# Designing a minibinder against a DinB family protein

The binder covers a surface of a DinB family protein from Bacillaceae where helices meet a long loop and a short stretch of strand. Exposed leucines and methionines lie among charged and polar side chains, and the 66-residue minibinder reaches them mainly with its second and third helices.

Target sequence: MDAMSFILLNFEEVRRRSIKVWMSIPQDRLDWRPDPEAMSCREMIHHVLEGEYLYHQMLEKPLNLSLTEEDNPYKLKTFSSVEEALKFAQPYREKFIEFLGILNENQLTEVKIDRSEMGYIRELGDMLLRVAYHESVHTGQLLDYLRTAKIPCPLIWD

Starting binder: STKEEAEELLEELKKTPRAAKYLKIAEEKFKEFSKETSDPEELNAYYLHLLKKVKFQLKIDDHFQQ

All structures and binding outcomes here are computed, and none has been tested by experiment. Each step changes the current lead, the best binder so far, and is compared with it.

## Step 1: K21R + H63F

Binder K21, on helix 2, forms a salt bridge with target D114. Binder H63, on helix 3, hydrogen-bonds to target H47 and the backbone of H47 and G51. Predicted affinity falls with this pair, and the starting design stays. R21 adds a salt bridge to target E117, while F63 keeps the packing but cannot make histidine's hydrogen bonds. Their loss is a plausible cause, though neither change is isolated.

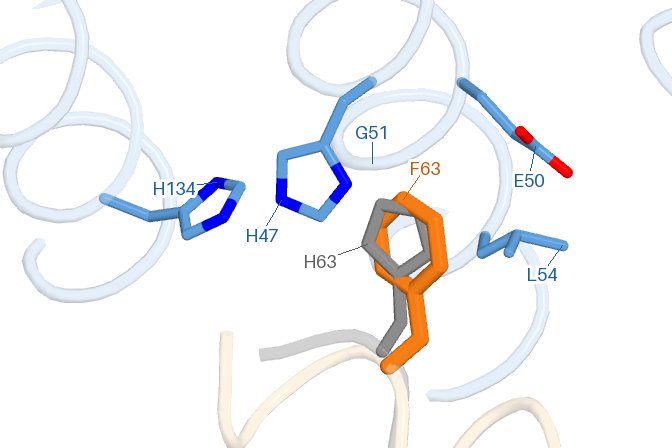
Binder H63F beside target H47, E50, G51 and L54, with the old side chain gray, the new one orange and target residues blue. These views use one predicted model apiece and draw its polar contacts as dashes; the text follows the consensus of the predictions, so the two can differ.

## Step 2: Q57H + K59I

On binder helix 3, Q57 rests against target L65, and K59 forms salt bridges with target E50 and E69. The result is a large predicted loss, and both changes are dropped. The variant cannot be placed reliably on the target. Isoleucine has no charge to offer the glutamates, but either change could be responsible.

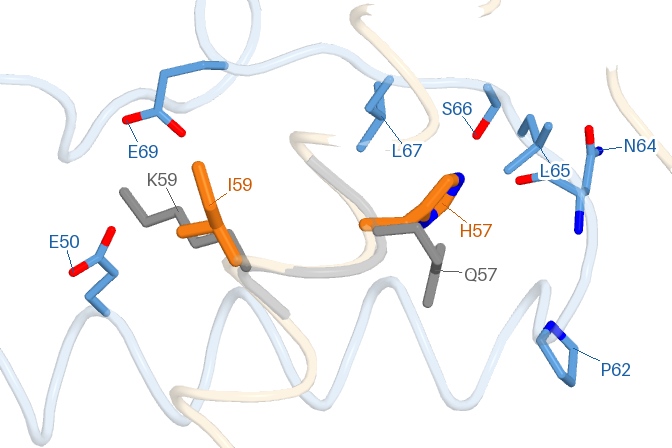
Binder Q57H + K59I, overlaid on the earlier design's pose, near target E50, L65 and E69.

## Step 3: Y22F

Binder Y22, on helix 2, lies against target loop residues L63 and L65. Removing its hydroxyl is expected to help, and Y22F enters the current lead. F22 keeps both leucines and also reaches target M118, while binder Q57 gains hydrogen bonds to target R115. A wholly nonpolar ring probably suits this hydrophobic patch better.

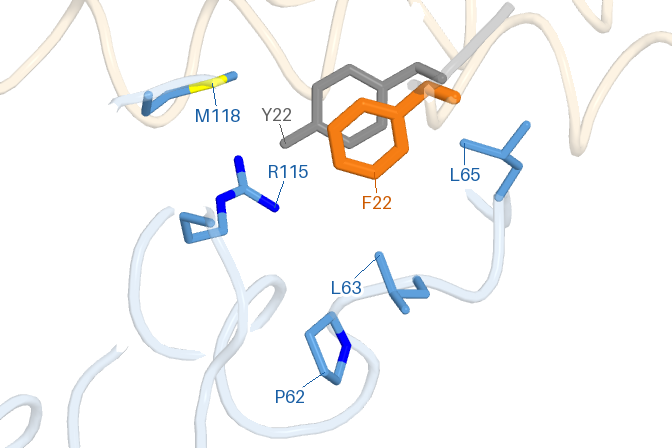
Binder Y22F among target L63, L65, R115 and M118.

## Step 4: F22E

The binder's new F22 contacts target L63, L65 and M118. With glutamate there, the design ranks lower, so phenylalanine stays. E22 loses all three contacts and sits close to target E117, probably adding charge repulsion to the cost of lost packing.

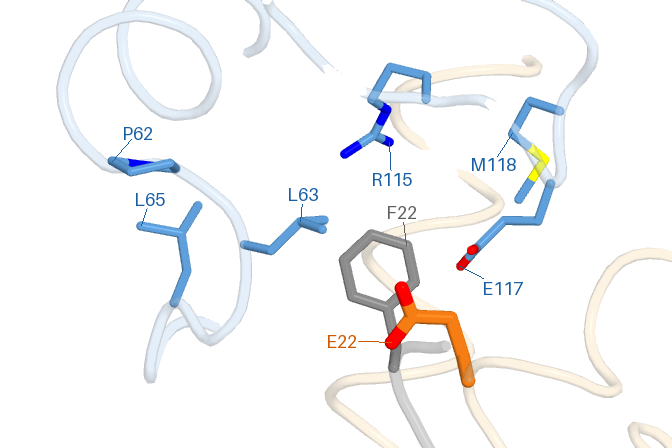
Binder F22E near target L63, L65, E117 and M118.

## Step 5: Q57D + F64T

Binder Q57 touches target L65 and hydrogen-bonds to R115. Binder F64, near the end of helix 3, covers target G51, Y55 and H134. Predicted affinity falls sharply, and the pair is discarded. No dependable pose emerges. Both replacements are shorter and less favorable in a helix, but their effects cannot be separated.

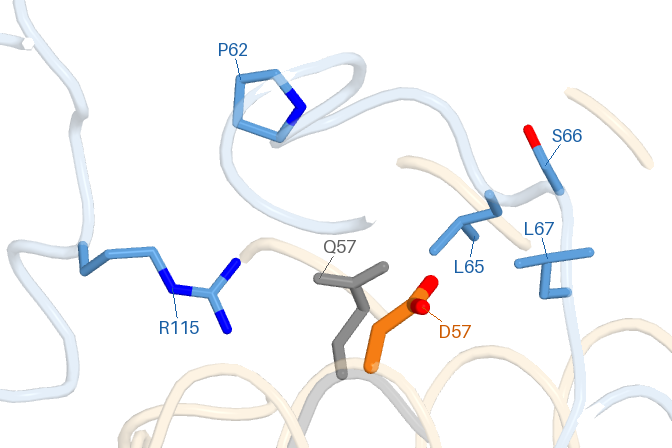
Binder Q57D, overlaid on the earlier design's pose, near target L65 and R115.

## Step 6: K53L + H63F

Binder K53, on helix 3, runs along the target loop from L65 to T68, while binder H63 bonds to target H47 and G51. This pair ranks far lower and is not kept. The binder adopts a different pose, with L53 on target E117 and M118 and F63 on target M39. Both pairs containing H63F have fared worse, which casts suspicion on it without isolating it.

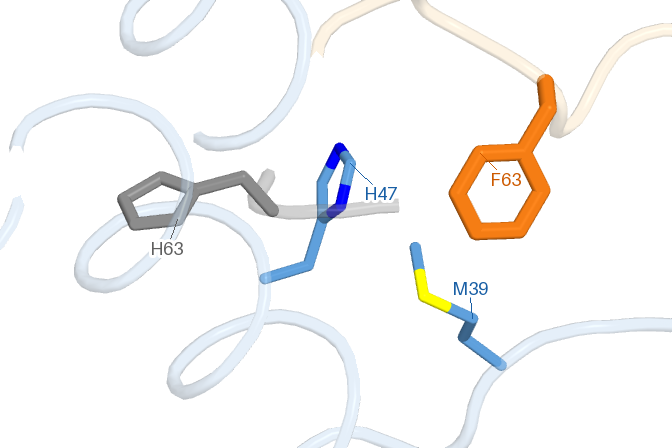
Binder H63F near target M39 and H47, with the old binder overlaid on the new pose.

## Step 7: A26L + K29Q

On binder helix 2, A26 grazes target L65, and K29 grazes N64 and L65. Predicted affinity is essentially unchanged, as is the current lead. L26 and Q29 still only brush target L65, suggesting that both lie too near the interface's edge to contribute much.

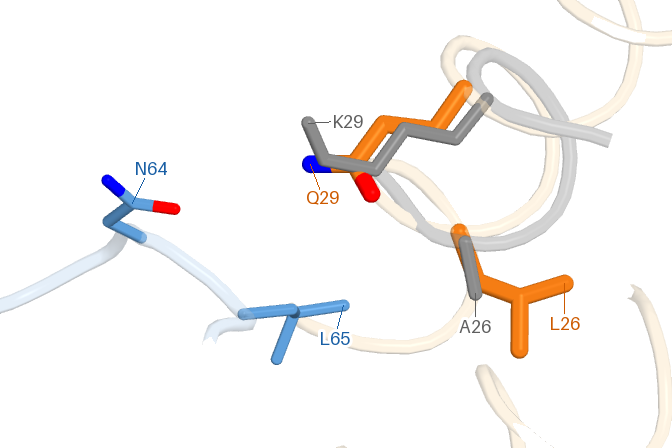
Binder A26L + K29Q beside target N64 and L65.

## Step 8: K59E

Binder K59 pairs with target E50 and E69. Reversing its charge is expected to hurt, and lysine is retained. E59 loses both salt bridges and places a negative charge near target E69. This single change supports the idea that the acidic patch prefers a positive partner.

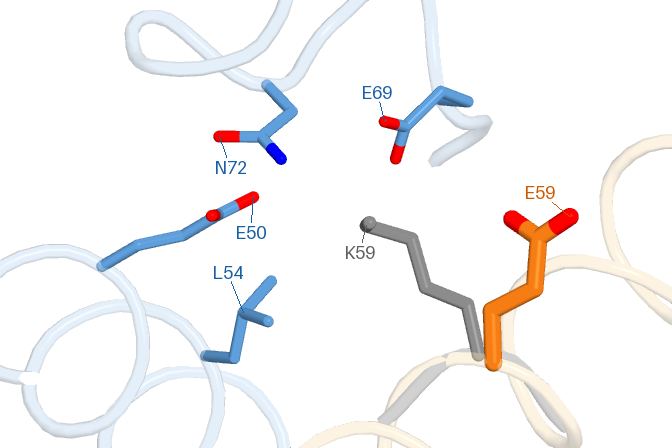
Binder K59E near target E50, L54, E69 and N72.

## Step 9: F56Q

Binder F56, on helix 3, nestles among target L54, L67, T68, E69 and N72. Glutamine brings a large predicted loss, so F56 remains. The modelled binding position becomes uncertain. A flexible, polar side chain probably cannot replace a ring that spans the target's helix and loop.

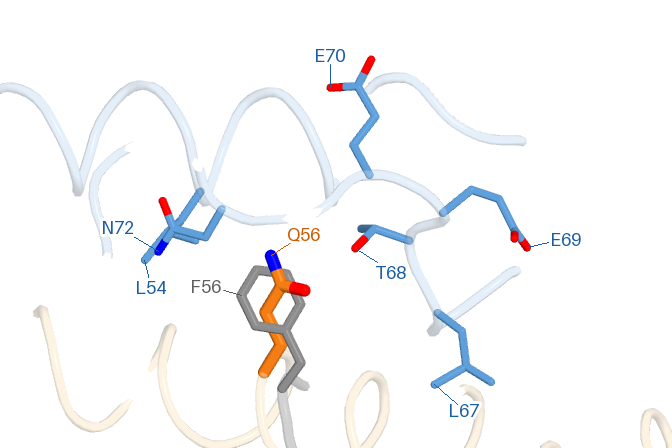
Binder F56Q among target L54, L67, T68, E69 and N72.

## Step 10: K21V + I60W

Binder K21 now bonds to target D114 and S116 and touches E117. Binder I60, on helix 3, meets target L54 and M58. Together the changes are expected to hurt badly, and neither is adopted. V21 keeps only the E117 contact. W60 additionally reaches target Y55, R115 and M127, but binder Q57 loses its bonds to R115. Crowding by tryptophan, the missing salt bridge, or both may outweigh the extra packing.

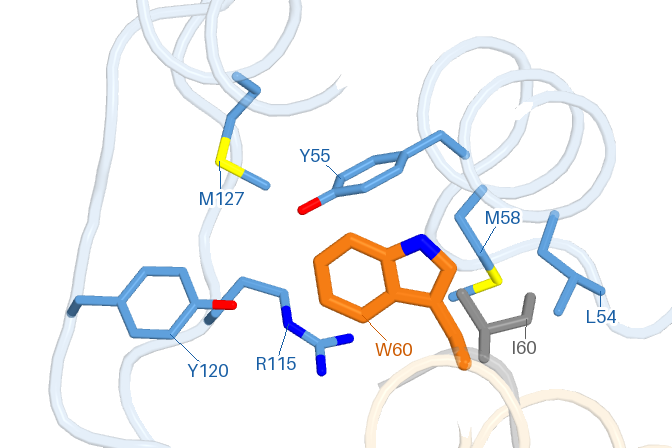
Binder I60W among target L54, Y55, M58, R115 and M127.

## Step 11: K53I

Binder K53 lies along target L65, S66, L67 and T68. With isoleucine the design ranks about level, and the current lead stands. I53 touches only target L65 and S66, so lysine's charge and long reach appear dispensable.

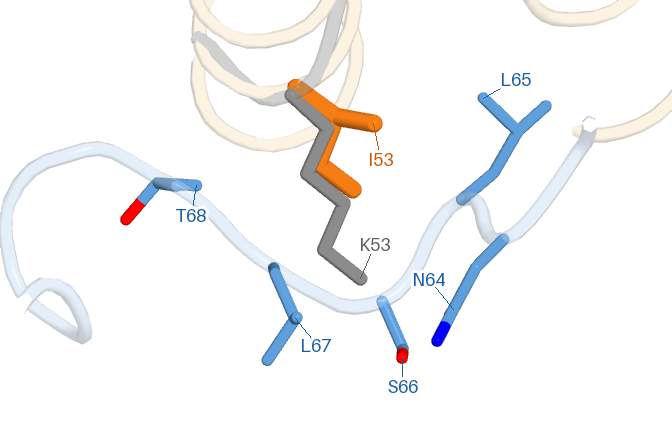
Binder K53I beside target L65, S66, L67 and T68.

## Step 12: F22M

Binder F22 sits against target L63, L65 and M118. Predicted affinity falls with methionine, which is set aside. M22 leaves this cluster and touches target E117 instead. Since tyrosine and phenylalanine both hold the leucines while glutamate and methionine do not, ring shape seems to matter alongside hydrophobicity.

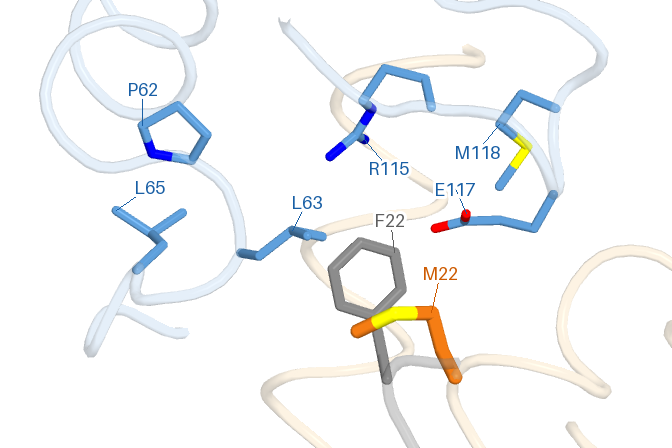
Binder F22M near target L63, L65, E117 and M118.

## Step 13: F64M

Binder F64 contacts target G51, Y55 and H134. Methionine gives a predicted gain and joins the current lead. M64 keeps G51 and Y55, while binder F22 and D61 gain packing on target R115 and binder Q65 reaches target M118. A flexible side chain may let the helix settle better, though other contacts are lost and the cause is not clear.

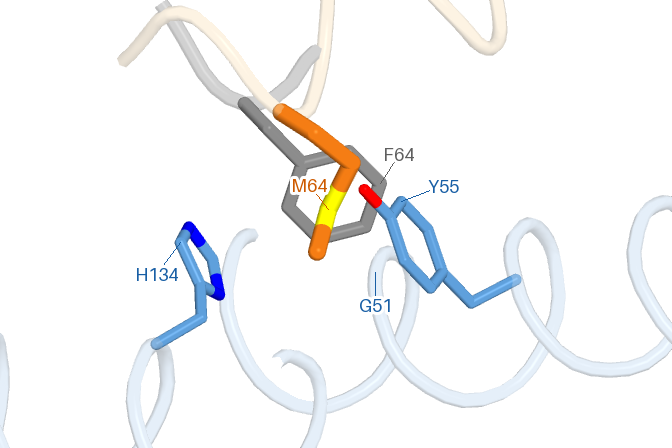
Binder F64M beside target G51, Y55 and H134.

## Step 14: A20K

Binder A20, on helix 2, has no persistent contact with the target. Lysine makes no appreciable difference to predicted affinity and is not carried forward. K20 also stays clear of the target, which likely explains the indifference.

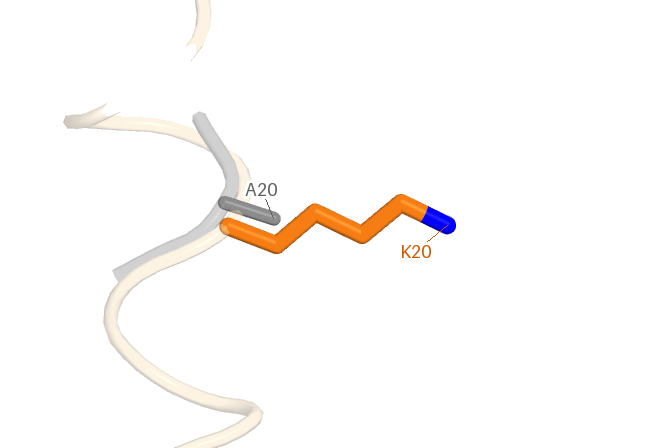
Binder A20K, with no target residue close enough to draw.

## Step 15: K21R + K53S

Binder K21 bonds to target D114 and S116, and binder K53 lies along target L65 to T68. Predicted affinity rises, and both changes enter the current lead. R21 forms salt bridges with target D114 and E117, bonds to the D114 backbone and touches L63. S53 hydrogen-bonds to the backbone of target L65 and L67, and binder H49 and Q57 gain backbone bonds to the same loop.

A small serine may let the loop approach more closely, while arginine's broad charged group can span two acids. The credit belongs to the pair, since K21R also appeared in the lower-ranking variant of step 1 and neither change is tried alone.

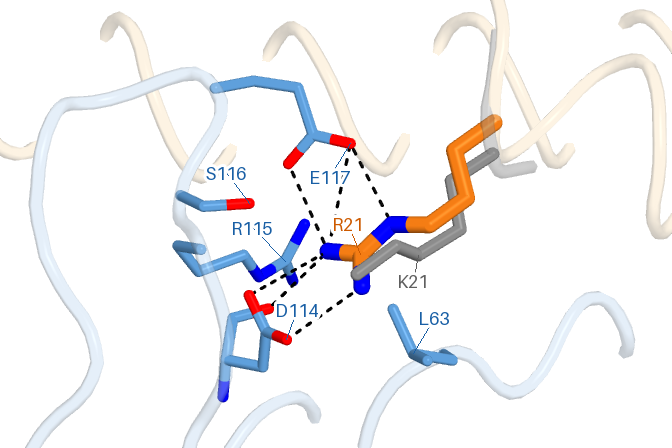
Binder K21R among target L63, D114, S116 and E117.

## Step 16: V54Q

Binder V54, on helix 3, rests on target L65. The glutamine variant ranks lower, so valine stays. Q54 makes only glancing contact with L65, and binder R21 loses its contact with target L63 and its bond to the D114 backbone. A compact nonpolar side chain probably fits this leucine better.

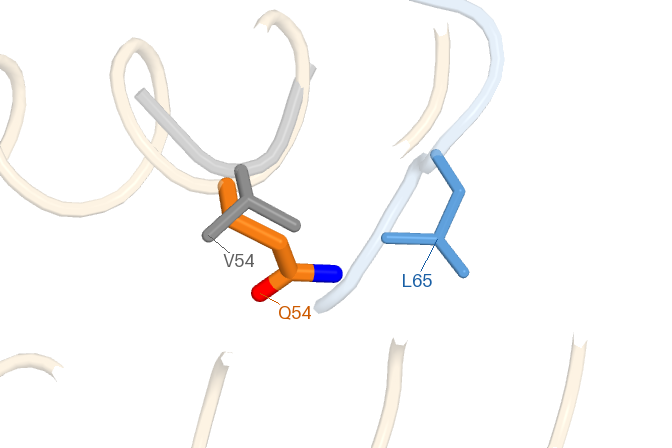
Binder V54Q beside target L65.

## The resulting design: K21R + Y22F + K53S + F64M

The best design comes from step 15. It ranks far higher than the starting binder, and its interface is predicted with confidence.

Final binder: STKEEAEELLEELKKTPRAARFLKIAEEKFKEFSKETSDPEELNAYYLHLLKSVKFQLKIDDHMQQ

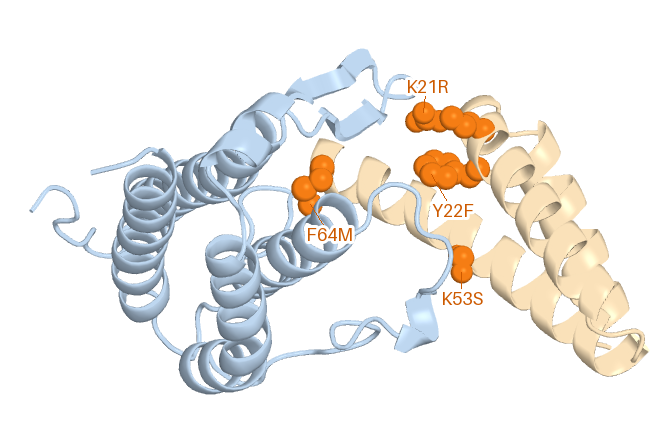
The whole final complex, with the target pale blue, the binder pale orange and the side chains that differ from the start as orange spheres.

## What this target wants from a binder

The predictions favor nonpolar contacts shaped to each site. On the binder, that means phenylalanine at 56 between target L54 and the loop, phenylalanine at 22 by target L63, valine at 54 against target L65, and methionine at 64 over target G51 and Y55. Binder K59 supplies the positive charge favored by target E50 and E69.

Support for other binder positions comes from paired changes and is less direct. The models favor R21 by target D114 and E117 together with S53 bonding to the loop backbone. They also suggest keeping Q57 by target R115, I60 on target L54 and M58, and H63 bonded to target H47 and G51. Binder positions 20, 26 and 29 appear to tolerate the changes tried.

The predictions argue against acidic residues at binder positions 22 and 59, against giving up the rings at 22 and 56, and against polar glutamine at 54. They also advise caution with a bulky residue at 60 or a side chain at 63 that cannot hydrogen-bond.